User: What surface does this minibinder cover on 3-methyl-2-oxobutanoate hydroxymethyltransferase from Cytophagia?

Target: MNKISKITAGLILTLGFLAAQAQVEVSEETKAQLPIKELFLGMKNNDSSLVRQAFVVGGRLETVAKNKEGVVSVKSTPLTQFFATIASSPSGSLDERLMGMDIKIDGDMATAWTPYEFFYNGQFSHRGVNAFQLVKINDHWKIWSIIDTRRK

Starting binder: NEEEQSDEARASLRAMIEEVYQELLRAIEAFENGDEESPDALTEEEIEELAQRFINMEFLLRYLFGEPFFQ

In silico complex, binder last:
């Protein structure tokens, strides 16, 4: 039975090698995308804790707006209001769908450019682009700031 | 089309905000009058929660559609 034992040992070593080779290293780009995915998943599932986890403490959420006279300004959204609104919204009602993602990383800082379309209760609301600034703190990527544009 | 969908989404949200707003006003009136038997009666804590819900929905209207609830 030495032949069977050698075959069994060879199969175990081969399976162990194949499993190790099949283990995919998670790229830094994939890691940096995590807080972005947490944000939109949390919004869609009315999970404000997941959304809060995506941001640094004191993170910024801002929108470029233009009034009737064409004057450009930036509207700042308090994150506490944003989190409370997500928690109070029905599941599935806040659905931001990304149409792309261009991410660039330099050390512990990253930027992401994400065109999007927003659906409220399954109906188109608006589209635009998010510009993210991300930082890696304590080995975890977090959203430092978002500024977005809005158009119909 | 997308513009029609956006207008419908905005109108739907405004209708929901109006419903919450009217419920809040009735509950406040019942509370101030001490009318615990009113079908609109809510505790002080429940009124606070309803007020917070109104605030969050009014914020959502401004956030998504750039317009206030009160004109």
């Amino acid at each position: 039975m030495n032949k069977i034992s050698k075959i069994t040992a060879g199969l175990i070593l081969t399976l162990g090698f194949l499993a190790a080779q099949a283990q995919v290293e998670v790229s830094e780009e994939t890691k940096a995308q995590l807080p972005i995915k947490e944000l939109f998943l949390g919004m869609k599932n009315n999970d404000s804790s997941l959304v809060r986890q995506a941001f640094v403490v004191g993170g910024r959420l801002e929108t470029v707006a233009k009034n009737k006279e064409g004057v450009v300004s930036v509207k700042s959204t308090p994150l506490t209001q944003f989190f409370a609104t997500i928690a109070s919204s029905p599941s599935g009602s806040l659905d931001e769908r990304l149409m792309g993602m261009d991410i660039k990383i330099d050390g512990d800082m990253a930027t992401a450019w994400t065109p999007y379309e927003f659906f409220y209760n399954g109906q188109f609301s608006h589209r635009g682009v998010n510009a993210f600034q991300l930082v890696k703190i304590n080995d975890h990527w977090k959203i430092w700031s978002i500024i977005d544009t809005r158009r119909k | 089309n997308e513009e029609e969908q956006s207008d419908e989404a905005r109108a739907s949200l405004r209708a929901m905000i109006e419903e919450v707003y009217q419920e809040l006003l009735r509950a406040i009136e019942a509370f101030e009058n001490g009318d615990e038997e009113s079908p609109d009666a809510l505790t002080e804590e429940e009124i606070e929660e309803l007020a917070q819900r109104f605030i969050n929905m009014e914020f959502l209207l401004r956030y998504l559609f750039g317009e206030p609830f009160f004109q």

Model: It covers several strands and a neighbouring helix. Binder helix 1 lies along the target's Tyr120, Gln123, Phe124 and Ser125, while helix 2 meets the target helix at Gln81, Thr85 and Ser88 and reaches Leu94 and Phe118 on the strands. All structures and outcomes here are computed predictions, with no binding measured.

User: The starting binder is our reference until a variant beats it. How does Ala9→His/Asn56→Gln fare?

Model: It comes out behind in the prediction. In the reference, Ala9 rests on the target's Tyr120, and Asn56 hydrogen-bonds to the target's Gln81 and Ser88. The variant cannot be placed reliably. Either larger side chain may fit poorly, but this round does not separate them.

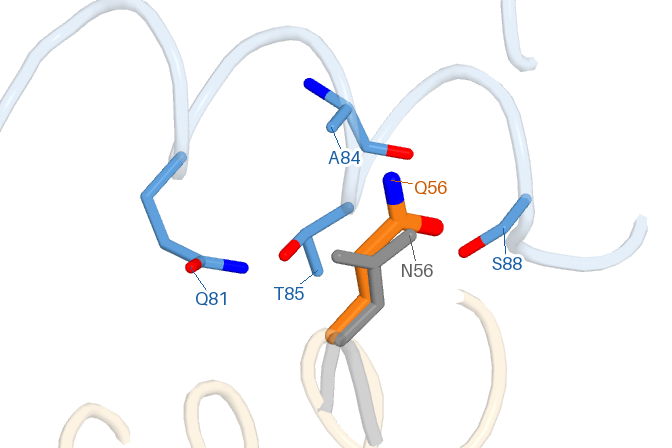
Asn56→Gln overlaid on the earlier pose, with the old side chain gray, the new one orange, and target Gln81, Ala84, Thr85 and Ser88 blue. Here and below, any dashes link polar atoms that lie close in one sampled model; the discussion ignores those that don't recur across predictions.

User: What about Ile55→Lys?

Model: This edit comes out ahead and becomes the reference. Both side chains only graze the target's Gln81. Elsewhere, binder Phe59 gains contact with target Phe82, and binder Tyr63 loses a hydrogen bond to target Arg150. These shifts do not clearly explain the gain.

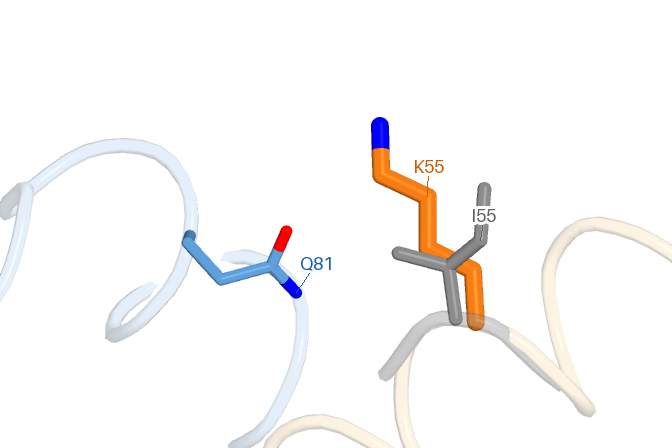
Ile55→Lys beside target Gln81.

User: With Lys55 kept, what does Leu13→Val do?

Model: The prediction puts it behind. Leu13 lies against the ring of the target's Tyr120, and with valine the binder's position is uncertain. The shorter, branched side chain may not reach the ring, and it is generally less suited to a helix.

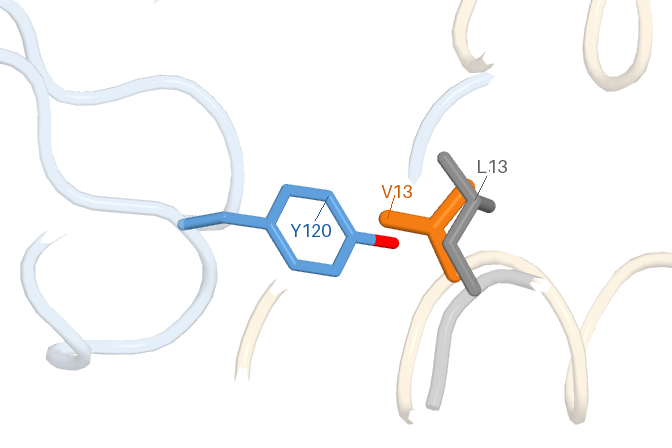
Leu13→Val beside target Tyr120.

User: And Leu60→Ala?

Model: That falls far behind. Leu60 nestles among the target's Thr85, Leu94 and Tyr120, whereas the alanine variant has no dependable placement. A lone methyl group probably leaves this largely hydrophobic space unfilled.

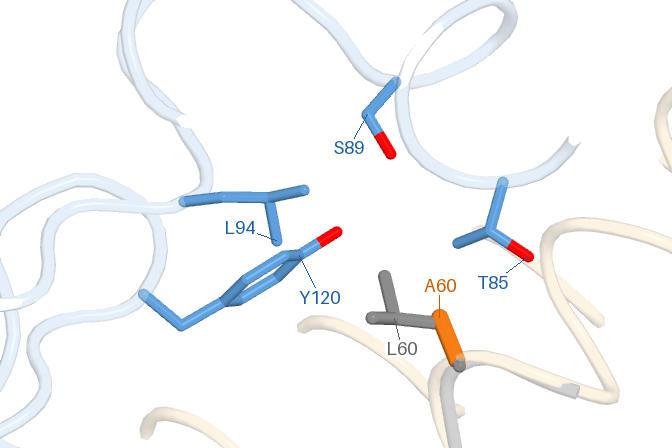
Leu60→Ala among target Thr85, Ser89, Leu94 and Tyr120.

User: How does Asn56→Tyr/Phe59→Leu compare?

Model: It comes out far behind in the prediction. Asn56 hydrogen-bonds to the target helix, and Phe59 spreads over the target's Thr77, Gln81, Phe82 and Thr85. No trustworthy pose shows the replacements. Tyrosine could crowd the helix and leucine could cover less of it, but neither edit is isolated.

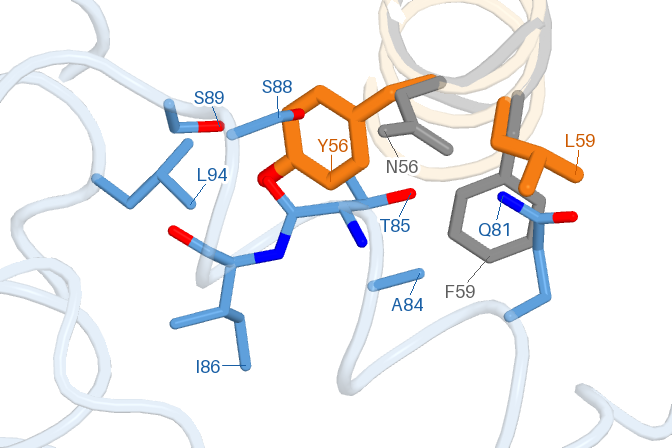
Asn56→Tyr/Phe59→Leu overlaid on the earlier pose, near target Gln81, Ala84, Thr85 and Ser88.

User: What happens with Met16→His/Leu64→Met?

Model: The pair lands far behind the reference. Met16 touches the target's Tyr120, and Leu64 touches both that ring and target Phe118. Packing on this aromatic patch may suffer, though the variant's placement is too uncertain to show how, or through which edit.

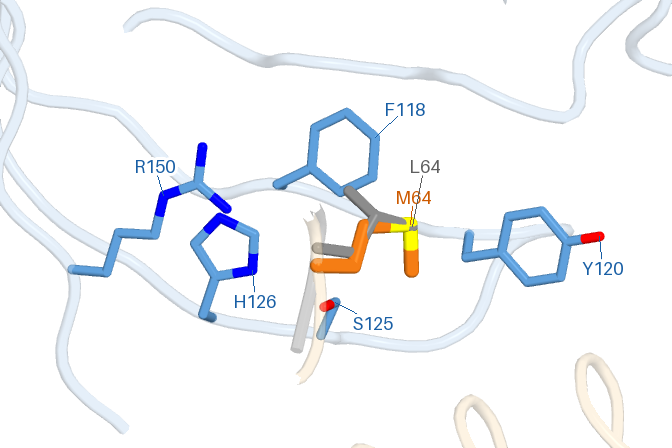
Leu64→Met near target Phe118, Tyr120, Ser125, His126 and Arg150.

User: And Arg53→Lys?

Model: It comes out about level, so Arg53 stays. Neither side chain holds a lasting contact with the target from this spot on helix 2, and the positive charge is preserved.

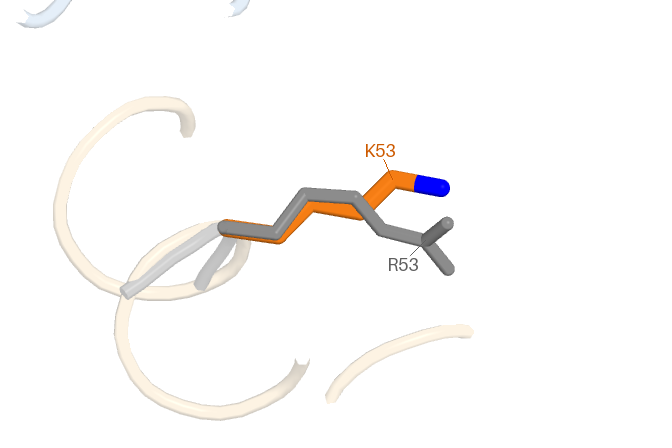
Arg53→Lys, with no target residue near enough to draw.

User: What does Met16→Asp do?

Model: It comes out far ahead in the prediction and is the new reference. Where methionine simply leans on the target's Tyr120, aspartate hydrogen-bonds to Tyr120 and Asn121 and sits against Pro90. A short carboxylate can accept bonds from a hydroxyl and an amide, which plausibly explains the gain.

Other helix 1 contacts shift too. Binder Ala9 now meets target Gln123 and Ser125, and binder Ser12 meets target Tyr120, while the binder's Gln5, Asp7 and Glu8 lose polar links.

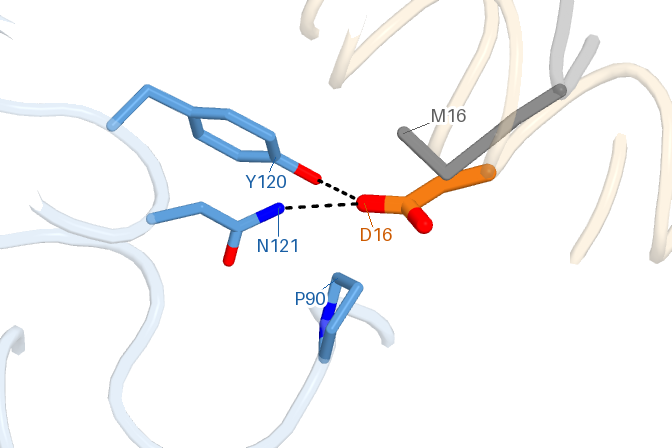
Met16→Asp with target Pro90, Tyr120 and Asn121.

User: Building on Lys55 and Asp16, how does Glu8→Arg/Glu67→Asp fare?

Model: This round ends far behind. Arg8 hydrogen-bonds to the target's Gln123, which Glu8 only brushes, and binder loop position 67 has no stable target contact either way. Binder Asn56 loses its bond to target Gln81, but the contacts hardly account for so large a drop.

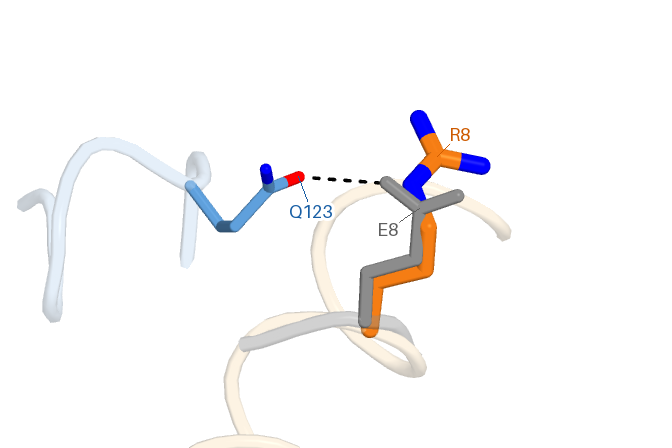
Glu8→Arg beside target Gln123.

User: What about Arg53→Lys on this reference?

Model: The prediction is again roughly even, and the edit is not kept. Arg53 now lies against the target's Ser88 and bonds to its backbone, while lysine scarcely reaches it. That bond seems to contribute little.

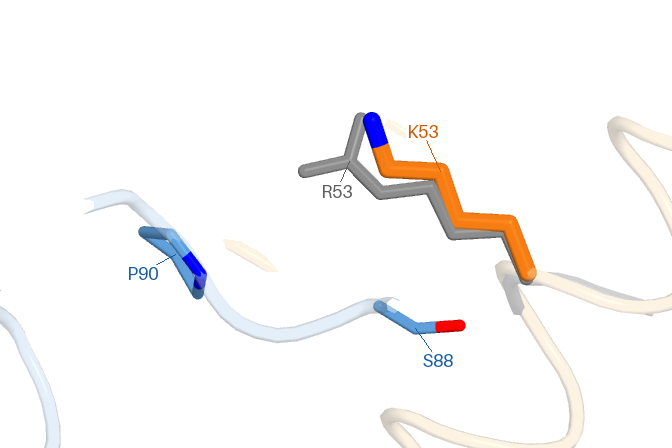
Arg53→Lys near target Ser88 and Pro90.

User: And Ser12→Asn?

Model: It trails far behind. Ser12 fits against the target's Tyr120 and hydrogen-bonds to Asn121, whereas asparagine bonds to target Gln123. Although contacts form near the binder's N-terminus, its Asp16 loses the contact with target Pro90 and the bond to Tyr120. A small residue at 12 probably lets Asp16 settle into place.

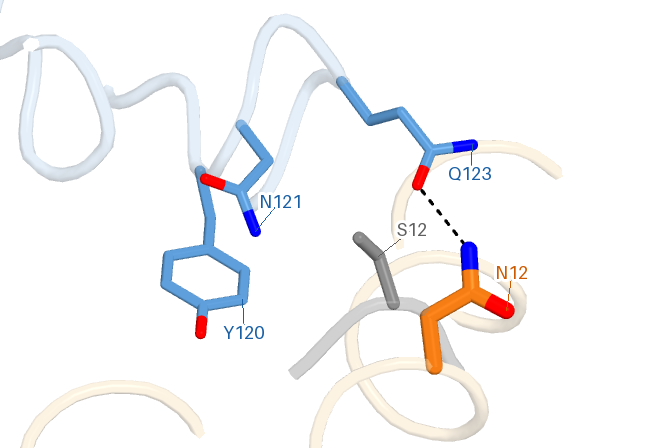
Ser12→Asn with target Tyr120, Asn121 and Gln123.

User: How about Glu2→Trp?

Model: Tryptophan comes out far behind in the prediction. Glu2 touches the target's Phe124 and forms a salt bridge with its Arg127, despite the like charge of target Glu117 nearby. Trp2 lies against target Phe119, Phe124 and Arg127, but the added packing apparently cannot replace the charge pair.

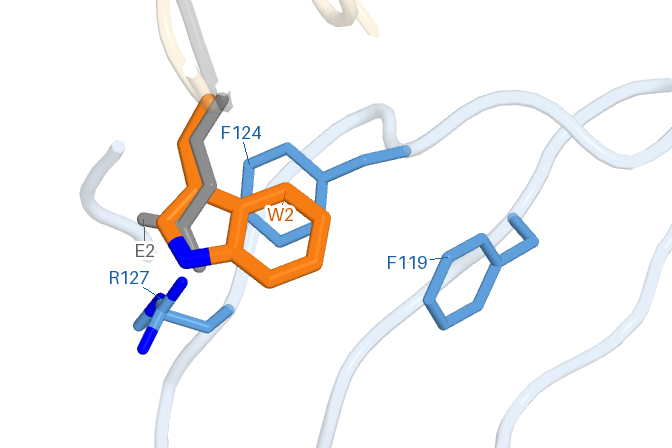
Glu2→Trp with target Phe119, Phe124 and Arg127.

User: What does Glu8→Arg/Arg62→Glu give?

Model: This pair comes out ahead, and both edits join the reference. Arg8 turns a glancing contact with the target's Gln123 into packing and a hydrogen bond. Arg62 has no regular partner, whereas Glu62 forms a salt bridge with target Lys75. Matching that lysine's charge is a plausible benefit, especially as Arg8 also appears in a losing pair, but neither edit is tested alone.

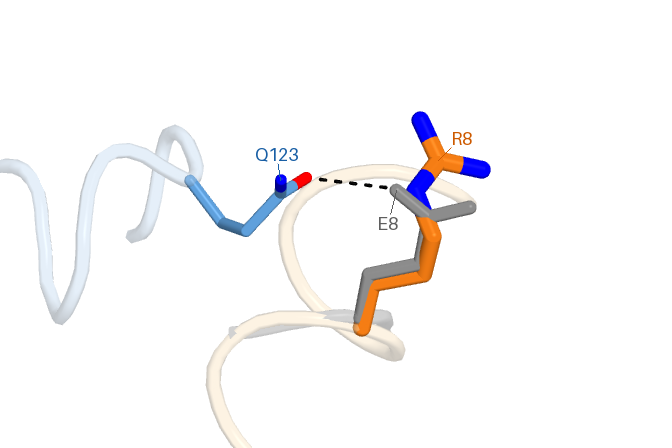
Glu8→Arg next to target Gln123.

User: From there, what about Leu13→Met/Leu60→Tyr?

Model: The prediction leaves it far behind. Leu13 contacts the target's Tyr120, and Leu60 its Thr85 and Leu94, while the variant finds no convincing pose. Tyrosine may be too bulky at 60, though methionine could share the blame.

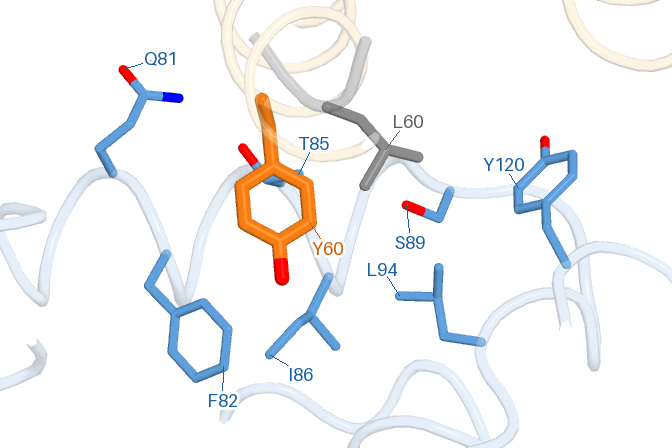
Leu60→Tyr overlaid on the earlier pose, near target Phe82, Thr85, Leu94 and Tyr120.

User: And Ser6→Met/Phe59→Thr?

Model: Together they fall far behind. Met6 keeps the backbone bond to the target's Phe124 and adds packing, but lacks serine's bond to the backbone of target Ser125. Thr59 touches only target Gln81, giving up phenylalanine's contacts with Thr85 and Thr77. Binder Asn56 and Glu62 also lose their links to target Gln81 and Lys75, respectively. Either edit could be responsible.

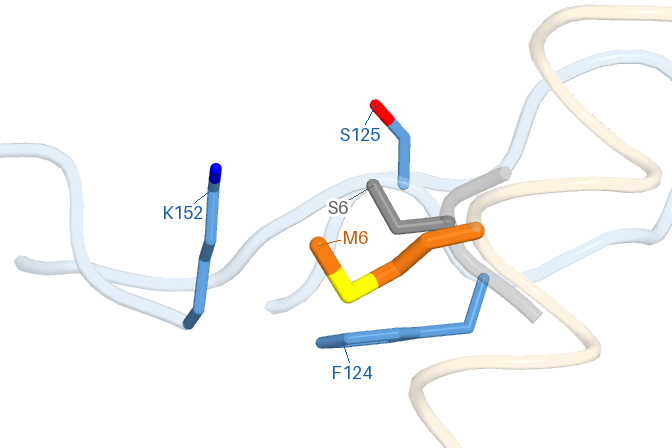
Ser6→Met with target Phe124, Ser125 and Lys152.

User: How does Leu60→Val compare?

Model: It comes out far behind in the prediction. Leucine presses against the target's Thr85 and Leu94, while valine only skims them and their neighbours. Binder Arg8 and Ala9 also lose hold of target Gln123. As with alanine, hydrophobic character seems insufficient without leucine's reach.

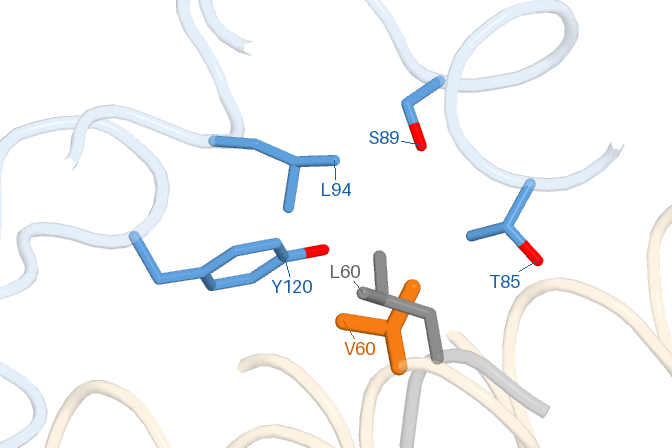
Leu60→Val among target Thr85, Ser89, Leu94 and Tyr120.

User: Which design ranks highest overall?

Model: The one carrying Glu8→Arg/Met16→Asp/Ile55→Lys/Arg62→Glu. It comes out far ahead of the start, with a confidently predicted interface.

Sequence: NEEEQSDRARASLRADIEEVYQELLRAIEAFENGDEESPDALTEEEIEELAQRFKNMEFLLEYLFGEPFFQ

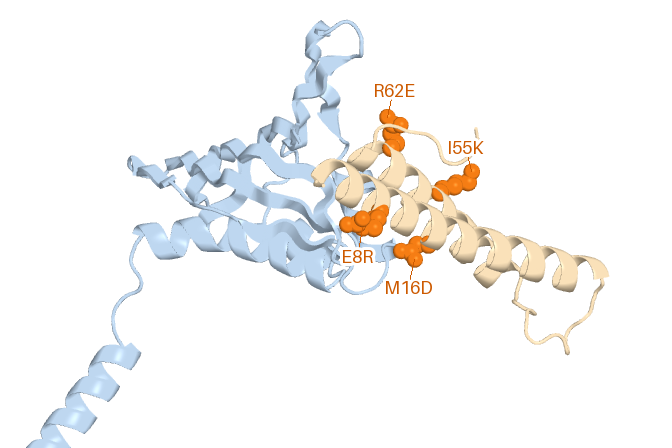
The whole final complex, with the target pale blue, the binder pale orange and side chains that differ from the start as orange spheres.

User: What does this target want from a binder?

Model: On helix 1, the predictions favor aspartate at 16 to bond with the target's Tyr120 and Asn121, a small serine at 12 beside it, leucine at 13 against the Tyr120 ring, and glutamate at 2 facing target Arg127. On helix 2, they favor leucine at 60, filling the space by target Thr85 and Leu94. Lys55 is preferred to isoleucine for unclear reasons, and position 53 accepts arginine or lysine.

Support for the binder's hydrogen-bonding Ser6, Arg8 and Asn56, small Ala9, hydrophobic Phe59 and Leu64, and acidic Glu62 is less direct, since it comes from paired edits. The predictions argue against shortening the leucines at 13 or 60, enlarging Ser12 to asparagine, or trading the Glu2 salt bridge for aromatic bulk.